The binder, an antibody Fv, covers a face of the HicA-family toxin from Anaerococcus, part of a toxin-antitoxin system. This surface comprises exposed strands with small hydrophobic patches, a basic loop on one side, and a helix and the acidic C-terminus on the other.

Target: MTNDTIYGTIIAGGEKYLTKKDKLIKKMKTNPNNISPDEIEKVLEWEGFERRKSNAGSHKVFKRKSDGKVFNLVLARNPVKKYQVEDLLKILDGED

Starting design: VH: QVQLQQSGAELVRPGTSVKMSCKAAGYHFEYYPRGWIKQRPGHGLEWIGDIYLVEGYINYNEKFKVKATLTADTSSVTAYMQLSSLTSEDSAIYYCTREDPSLRRYWGQGTLVTVSA VL: DIVMTQSPSSLAMSVGQKVTLSCKSSQSLSDDDDDDAWLAWYQQKPGQSPKMLVYFLSNRNSGVPDRFIGSGSGTDFTLTISSVQAEDLADYFCQQYYSSSLTFGAGTKLELK

This is the structural model for those sequences.
Amino acid sequence: MTNDTIYGTIIAGGEKYLTKKDKLIKKMKTNPNNISPDEIEKVLEWEGFERRKSNAGSHKVFKRKSDGKVFNLVLARNPVKKYQVEDLLKILDGED
Amino acid sequence: QVQLQQSGAELVRPGTSVKMSCKAAGYHFEYYPRGWIKQRPGHGLEWIGDIYLVEGYINYNEKFKVKATLTADTSSVTAYMQLSSLTSEDSAIYYCTREDPSLRRYWGQGTLVTVSA
Amino acid sequence: DIVMTQSPSSLAMSVGQKVTLSCKSSQSLSDDDDDDAWLAWYQQKPGQSPKMLVYFLSNRNSGVPDRFIGSGSGTDFTLTISSVQAEDLADYFCQQYYSSSLTFGAGTKLELK
């Protein structure tokens, strides 16, 4: 399990126990123009997606075996284009 | 639901050009690539090319690189295809398509082009 | 370009029968260890644009009935309709997107007896 659970000393005190995934998803929602390809790939990995070997050059295709969902990271530039960040968030929310 | 709105049918003469449009404003995935596909009776489906609206990248089928010119207007989320030097071989239905983030492909209603002397 | 060969070219069936449509590619549409392939199936009813039924070999698109089953591996692929319905009268096309140069099969016309 690659997610850190920081749930420990500070539950009643209001200190946050957000996972690294939760923090990055929050960043994607609040600052979608400043998300790196590495950050997108970490979220995909934490969400259970595995990268497919791609023969189409600049495409990075990810598939989640649990439900068969697919995400294509188009032209993996840094930063990732905002529309792709927003579309990933929609997929993670169960759209489609 | 995703819908593509293609421009209306064209009746044109040989040797001329025609330009058609494909708009998807208001859809979640409006910035993903647009493709163009030709269908003639007896010749099946032929992929013409894809244009990546935001990135500006165009991937042409080599067979159509001279015949077809793909352009786009990102602000109106509209893709265009111009066919040049029309002949009877260009009479077809031309479909606009849109990818989604999962590489599914959705098709517009088609634009019928009839090239007649 | 990857050549896609569909068979049969046409087929007449009765409602309720199982239909198997064949699609063969001139080269593999999947990489080692993949359990899917870069293959889609489309249905085109008379007078309509094509609609995607299946993508990545076996994923049914939203709203596609369970009777449509994509399968295969390597260069050999099938679309199975487990119990044909009257509304399934259409042309069926396979399409590869393994390469950046997309190609389609010539199609199979499904007719009802």

All structures and outcomes here are computed rather than measured. Each predicted change in binding reflects how a computational model rates that variant's interface. Numbering runs sequentially along each chain. Binder residues carry VH or VL, and unprefixed residues are the target's. Each step starts from the working design, the best so far, and its replacements are dropped unless stated otherwise.

## Step 1: VH 32 and 104

VH Y32->D + VH R104->W removes a ring lying against V74, Y83 and D87, and a salt bridge to D96. The variant ranks far lower, and the model cannot place it reliably. An aspartate near D87 may be repelled, while tryptophan cannot supply the lost charge.

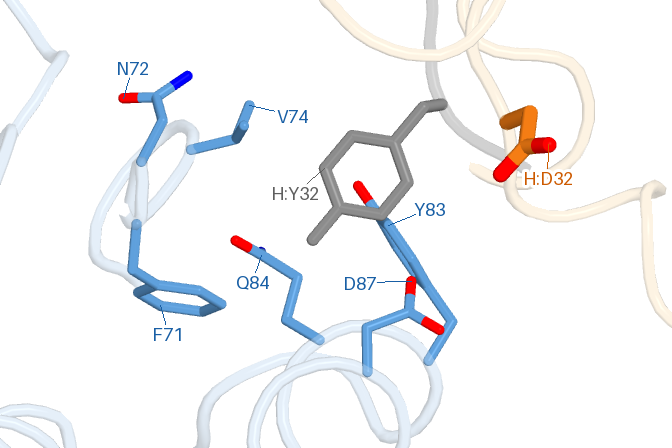
VH Y32->D is overlaid on the earlier pose near V74, Y83 and D87, with the old side chain gray, the new orange and the target blue. Here and below, any dashes link polar atoms that lie close in one sampled model; only those that persist from model to model count as bonds in the text.

## Step 2: VH 29, VL 36 and 98

VH F29->L + VL D36->G + VL Y98->L alters, respectively, a contact with D87, salt bridges to R52 and K63, and a contact with N55. The set is predicted to be harmless. All three new residues only graze the target, but VL D31 now pairs with R52 and VH Y32 hydrogen-bonds to D87, perhaps compensating.

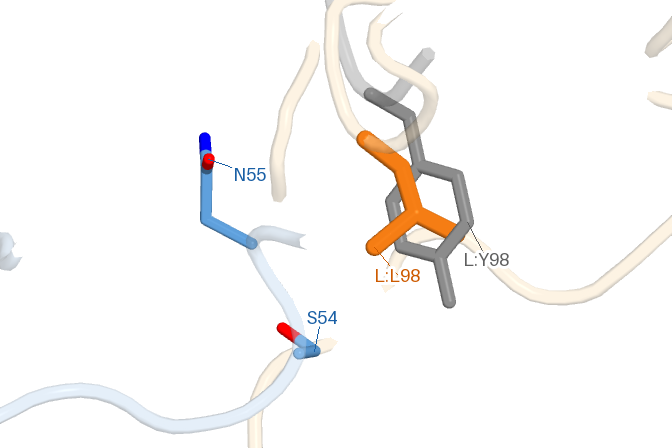
VL Y98->L is shown beside S54 and N55.

## Step 3: VH 31 and 104, VL 56

VH Y31->L + VH R104->S + VL F56->Y changes a neighbor of Y83, the partner of D96 and a ring covering V61 and V70. The calculation strongly disfavors it. No dependable pose emerges, and the lost salt bridge, shared with step 1, is one suspect.

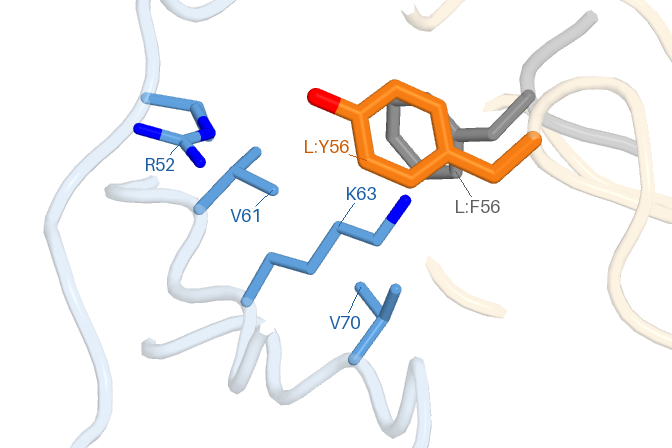
VL F56->Y is shown among R52, V61, K63 and V70.

## Step 4: VH 31, 32 and 102

VH Y31->F + VH Y32->D + VH S102->Y replaces two rings touching Y83 and a serine bonded to the V70 backbone. This ranks lower. VH F31 keeps its contact and VH Y102 reaches K69, I91, E95 and D96, but VH D32 finds no steady partner. Reduced packing along the helix probably outweighs the gains.

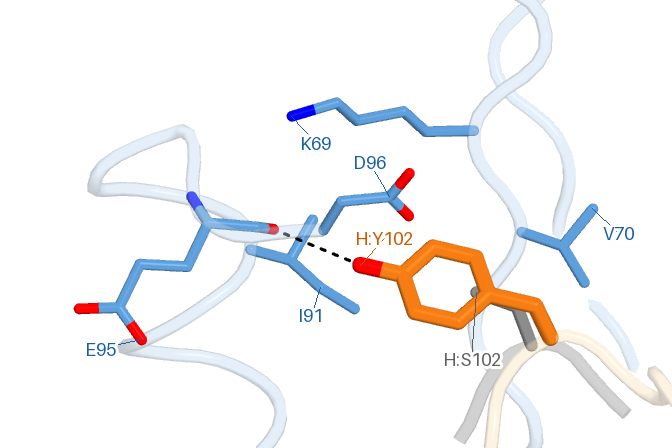
VH S102->Y appears with K69, V70, I91, E95 and D96.

## Step 5: VH 29, 101 and 104, VL 59

VH F29->M + VH P101->V + VH R104->Y + VL N59->E affects contacts with D87, D96 and G68, plus the proline's packing against F71 and I91 and its backbone bond to N72. It is computed to be unfavorable. In a different pose, VH V101 meets V61, V70 and N72 without that bond, while VH M29 and VH Y104 disengage, suggesting lost anchoring.

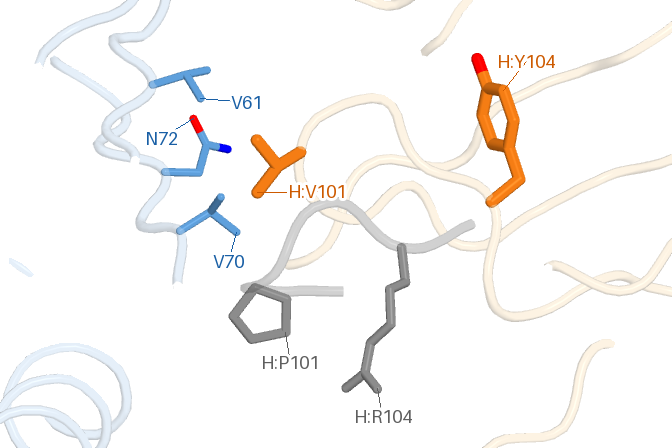
VH P101->V + VH R104->Y is shown with V61, V70 and N72, the old binder overlaid on the new pose.

## Step 6: VH 55, VL 29

VH E55->D + VL L29->H shortens a glutamate that touches L75 and hydrogen-bonds to Y83, and replaces a leucine with no steady contact. By the model, binding is less likely. Neither new residue engages the target and several helix contacts disappear, so aspartate may be too short in this pose.

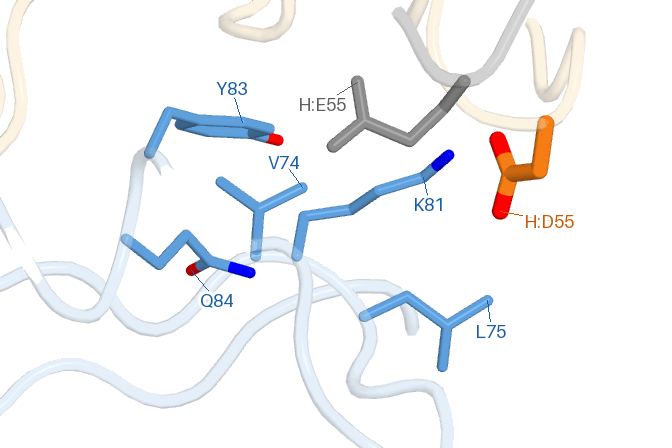
VH E55->D is drawn near L75, K81 and Y83.

## Step 7: VH 31, 32, 103 and 104

VH Y31->R + VH Y32->F + VH L103->V + VH R104->G changes both rings at Y83, a leucine against V61 and N72, and the D96 salt bridge. The predicted harm is large, and no reliable pose remains. Disturbing helix and strand contacts together may leave too little support.

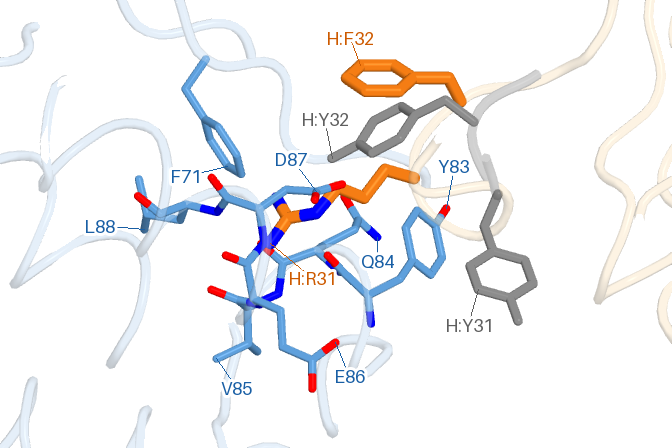
VH Y32->F + VH Y31->R is overlaid on the earlier pose near Y83, E86 and D87.

## Step 8: VH 55 and 101

VH E55->D + VH P101->S replaces the glutamate at L75 and Y83 and the proline at F71 and I91. The pair ranks higher and enters the working design. The pose shifts, VH D55 touches A76, and VH S101 keeps the N72 backbone bond while hydrogen-bonding to D87, as VH Y32 now does too. Given step 6, serine is the likelier contributor, though it is not tested alone.

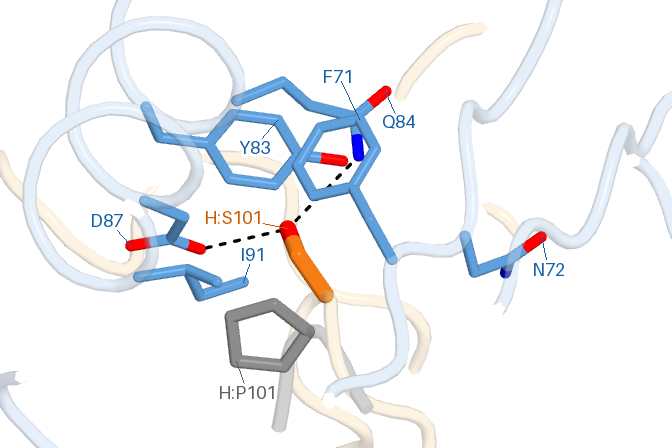
VH P101->S is shown with F71, N72, D87 and I91.

## Step 9: VH 57 and 101

VH Y57->K + VH S101->P replaces a tyrosine grazing S58 and the serine bonded to D87. The calculation disfavors this. The pose shifts, and the lysine only brushes A56 and S58. Proline keeps the N72 backbone bond but cannot hydrogen-bond to D87, supporting a role for the serine hydroxyl.

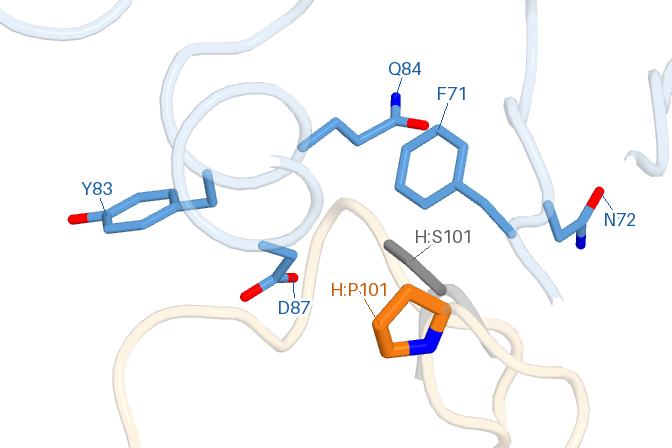
VH S101->P is shown with F71, N72, Q84 and D87.

## Step 10: VH 31, VL 38, 99 and 100

VH Y31->E + VL W38->Y + VL S99->D + VL S100->G changes a ring at K81 and Y83, another at R52 and V61, and two serines without steady contacts. The combination is computed to be favorable, and all four are carried forward.

In a shifted pose, VL Y38 hydrogen-bonds to the K53 backbone and rests against S54 and V61, while the other three touch only lightly. VH D55 gains a salt bridge to R77 and VH P33 meets Y83, so the benefit may come from reseating the whole interface.

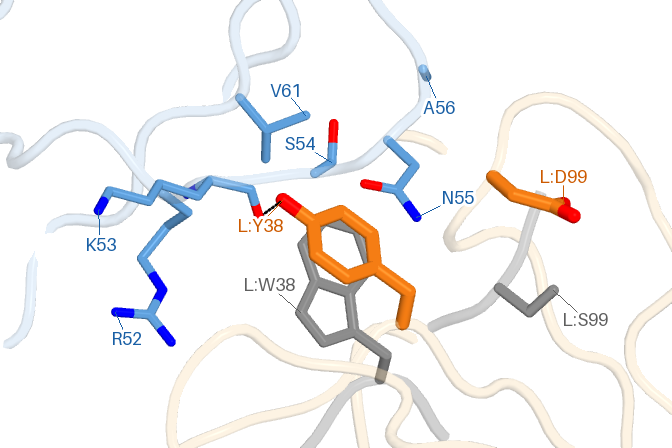
VL W38->Y + VL S99->D appears beside the R52 to A56 loop and V61.

## Step 11: VH 32, 55 and 101, VL 56

VH Y32->Q + VH D55->I + VH S101->N + VL F56->N replaces both hydrogen-bond partners of D87, the partner of R77 and the ring over V61, K63 and V70. It ranks far lower, with no trustworthy pose. VH R104 is still present, so that arginine alone appears insufficient.

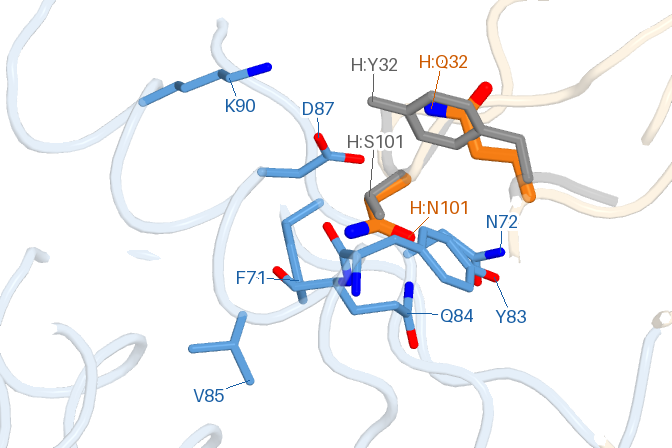
VH S101->N + VH Y32->Q is overlaid on the earlier pose near N72, Y83, Q84 and D87.

## Step 12: VH 102 and 104, VL 36 and 56

VH S102->N + VH R104->T + VL D36->N + VL F56->Y alters hydrogen bonds to V70 and D96, salt bridges to D96, R52 and K63, and the ring over V61. The model finds binding much less likely and offers no firm pose. Neutralizing two charged partners at once is a plausible cause.

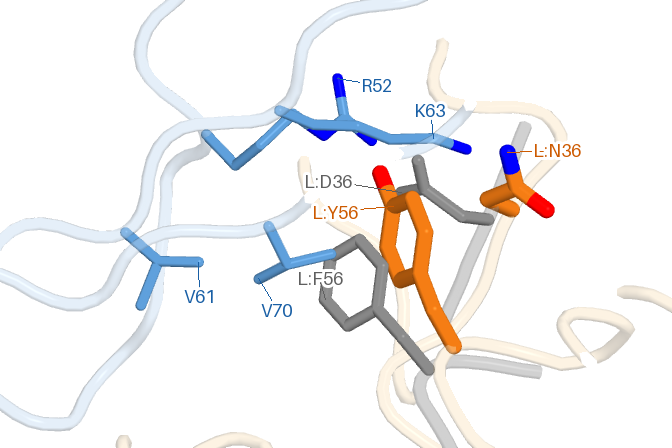
VL F56->Y + VL D36->N is overlaid on the earlier pose near R52, V61, K63 and V70.

## Step 13: VH 55 and 99, VL 35 and 38

VH D55->F + VH E99->Y + VL D35->A + VL Y38->P changes the R77 salt bridge, faint contacts with N72 and K63, and the bond to K53. This is predicted to be harmful. VH F55 packs broadly against V74, L75, R77, K81 and Y83, but the others make little or no contact. The added packing apparently cannot offset the lost polar bonds.

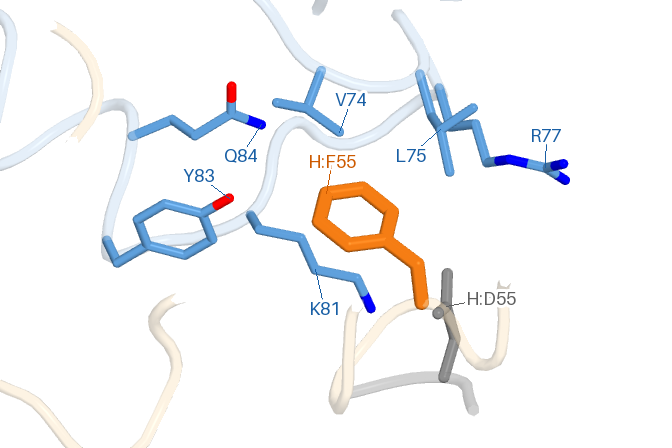
VH D55->F is drawn among V74, L75, R77, K81 and Y83.

## Step 14: VH 100, VL 56 and 98

VH D100->N + VL F56->Q + VL Y98->E replaces an aspartate grazing D87, the ring over V61, K63 and V70, and a tyrosine at S54 and N55. The result ranks lower. VH N100 stays marginal, VL Q56 retains only V70, and VL E98 loses a backbone bond to N55. Since VL 98 tolerates leucine in step 2, the phenylalanine may be the greater loss.

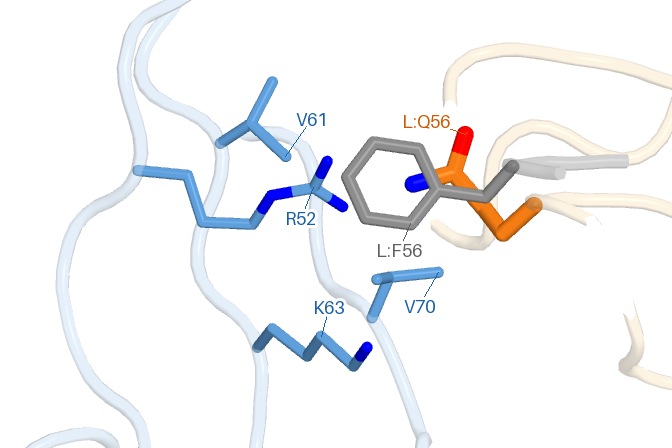
VL F56->Q is shown among R52, V61, K63 and V70.

## Step 15: VH 52 and 99

VH Y52->N + VH E99->N removes a tyrosine that bonds to H59 and touches R77, and a glutamate brushing N72. The ranking is essentially unchanged. Both asparagines contact the target only faintly, but a new salt bridge from VH D55 to K81 may make up the difference.

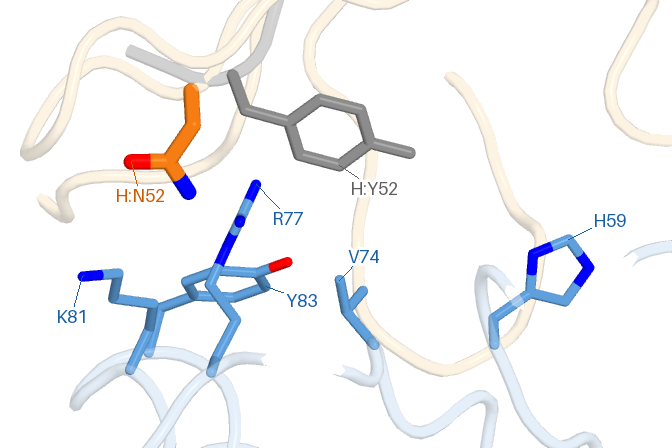
VH Y52->N appears with H59, R77, K81 and Y83.

## Step 16: VH 102, VL 38 and 98

VH S102->E + VL Y38->I + VL Y98->P replaces residues bonded to the backbones of V70, K53 and N55. The computed effect is about neutral. VH E102 forms a salt bridge with K69, VL I38 lies against R52 and V61, and VL P98 skims the loop. These contacts seem to balance the lost hydrogen bonds.

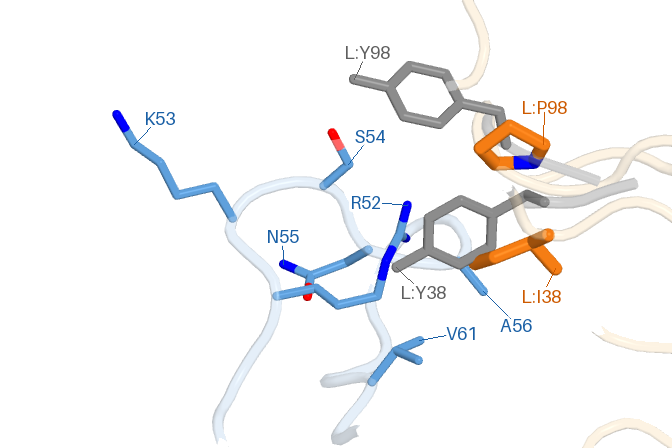
VL Y38->I + VL Y98->P appears beside the R52 to A56 loop and V61.

## Step 17: VH 55 and 57, VL 99

VH D55->E + VH Y57->F + VL D99->N changes the partner of R77, a tyrosine grazing that arginine, and an aspartate brushing N55 and A56. The calculation favors the set, which joins the working design.

VH E55 hydrogen-bonds to Y83 and lies against V74, A76 and K81. VH F57 settles on S58 and V74, while VL N99 remains peripheral. The longer acid and less polar ring probably cover the patch around V74 more fully.

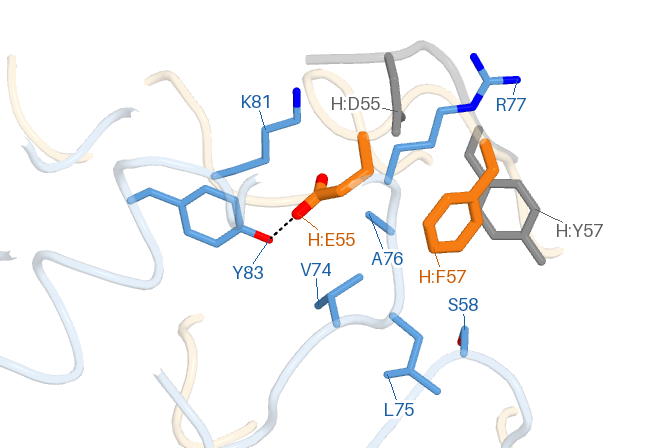
VH D55->E + VH Y57->F is shown with S58, V74, R77, K81 and Y83.

## Step 18: VH 32, 102 and 104

VH Y32->L + VH S102->T + VH R104->H replaces the residues bonded to D87, V70 and D96. It is computed to be strongly unfavorable. VH L32 still touches Y83 and VH T102 meets I91, but VH H104 has no steady partner. Packing seems a poor substitute for these three polar links.

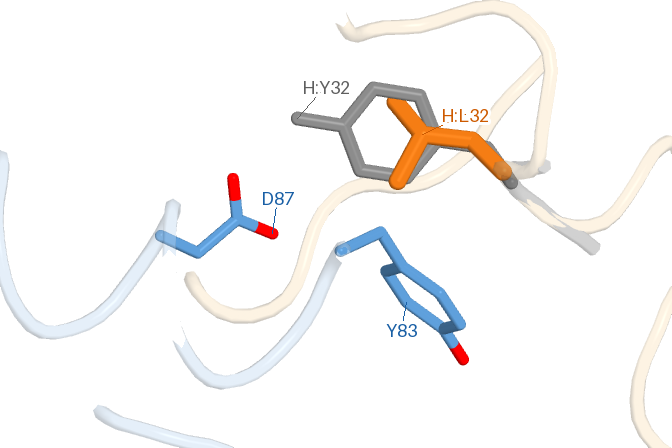
VH Y32->L is drawn beside Y83 and D87.

## The resulting design

The best design combines steps 8, 10 and 17. It ranks far higher than the start, and its interface is predicted with confidence.

Final design: VH: QVQLQQSGAELVRPGTSVKMSCKAAGYHFEEYPRGWIKQRPGHGLEWIGDIYLVEGFINYNEKFKVKATLTADTSSVTAYMQLSSLTSEDSAIYYCTREDSSLRRYWGQGTLVTVSA VL: DIVMTQSPSSLAMSVGQKVTLSCKSSQSLSDDDDDDAYLAWYQQKPGQSPKMLVYFLSNRNSGVPDRFIGSGSGTDFTLTISSVQAEDLADYFCQQYYNGSLTFGAGTKLELK

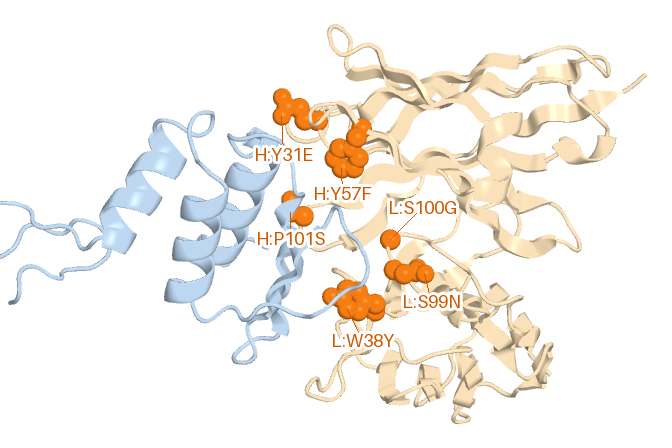
The final complex shows the target in pale blue, the binder in pale orange and side chains that differ from the start as orange spheres.

## What the target wants

The predictions favor a small hydrogen-bonding serine at VH 101, reaching Q84 and D87 while its backbone pairs with N72. Around it they favor VH Y32 on Y83 and D87, and VH R104 opposite D96. Glutamate at VH 55 with phenylalanine at VH 57 suits the patch around V74 and Y83. VH L103, VL Y38 and VL F56 cover V61, while aspartates at VL 34 to 36 complement R52 and K63.

The predictions argue against replacing VH R104, VH Y32 or VL F56: every variant that does so ranks lower, although none isolates a single replacement. There appears to be more freedom at VH 29, VH 52 and VL 98, where lost contacts can be tolerated when others form.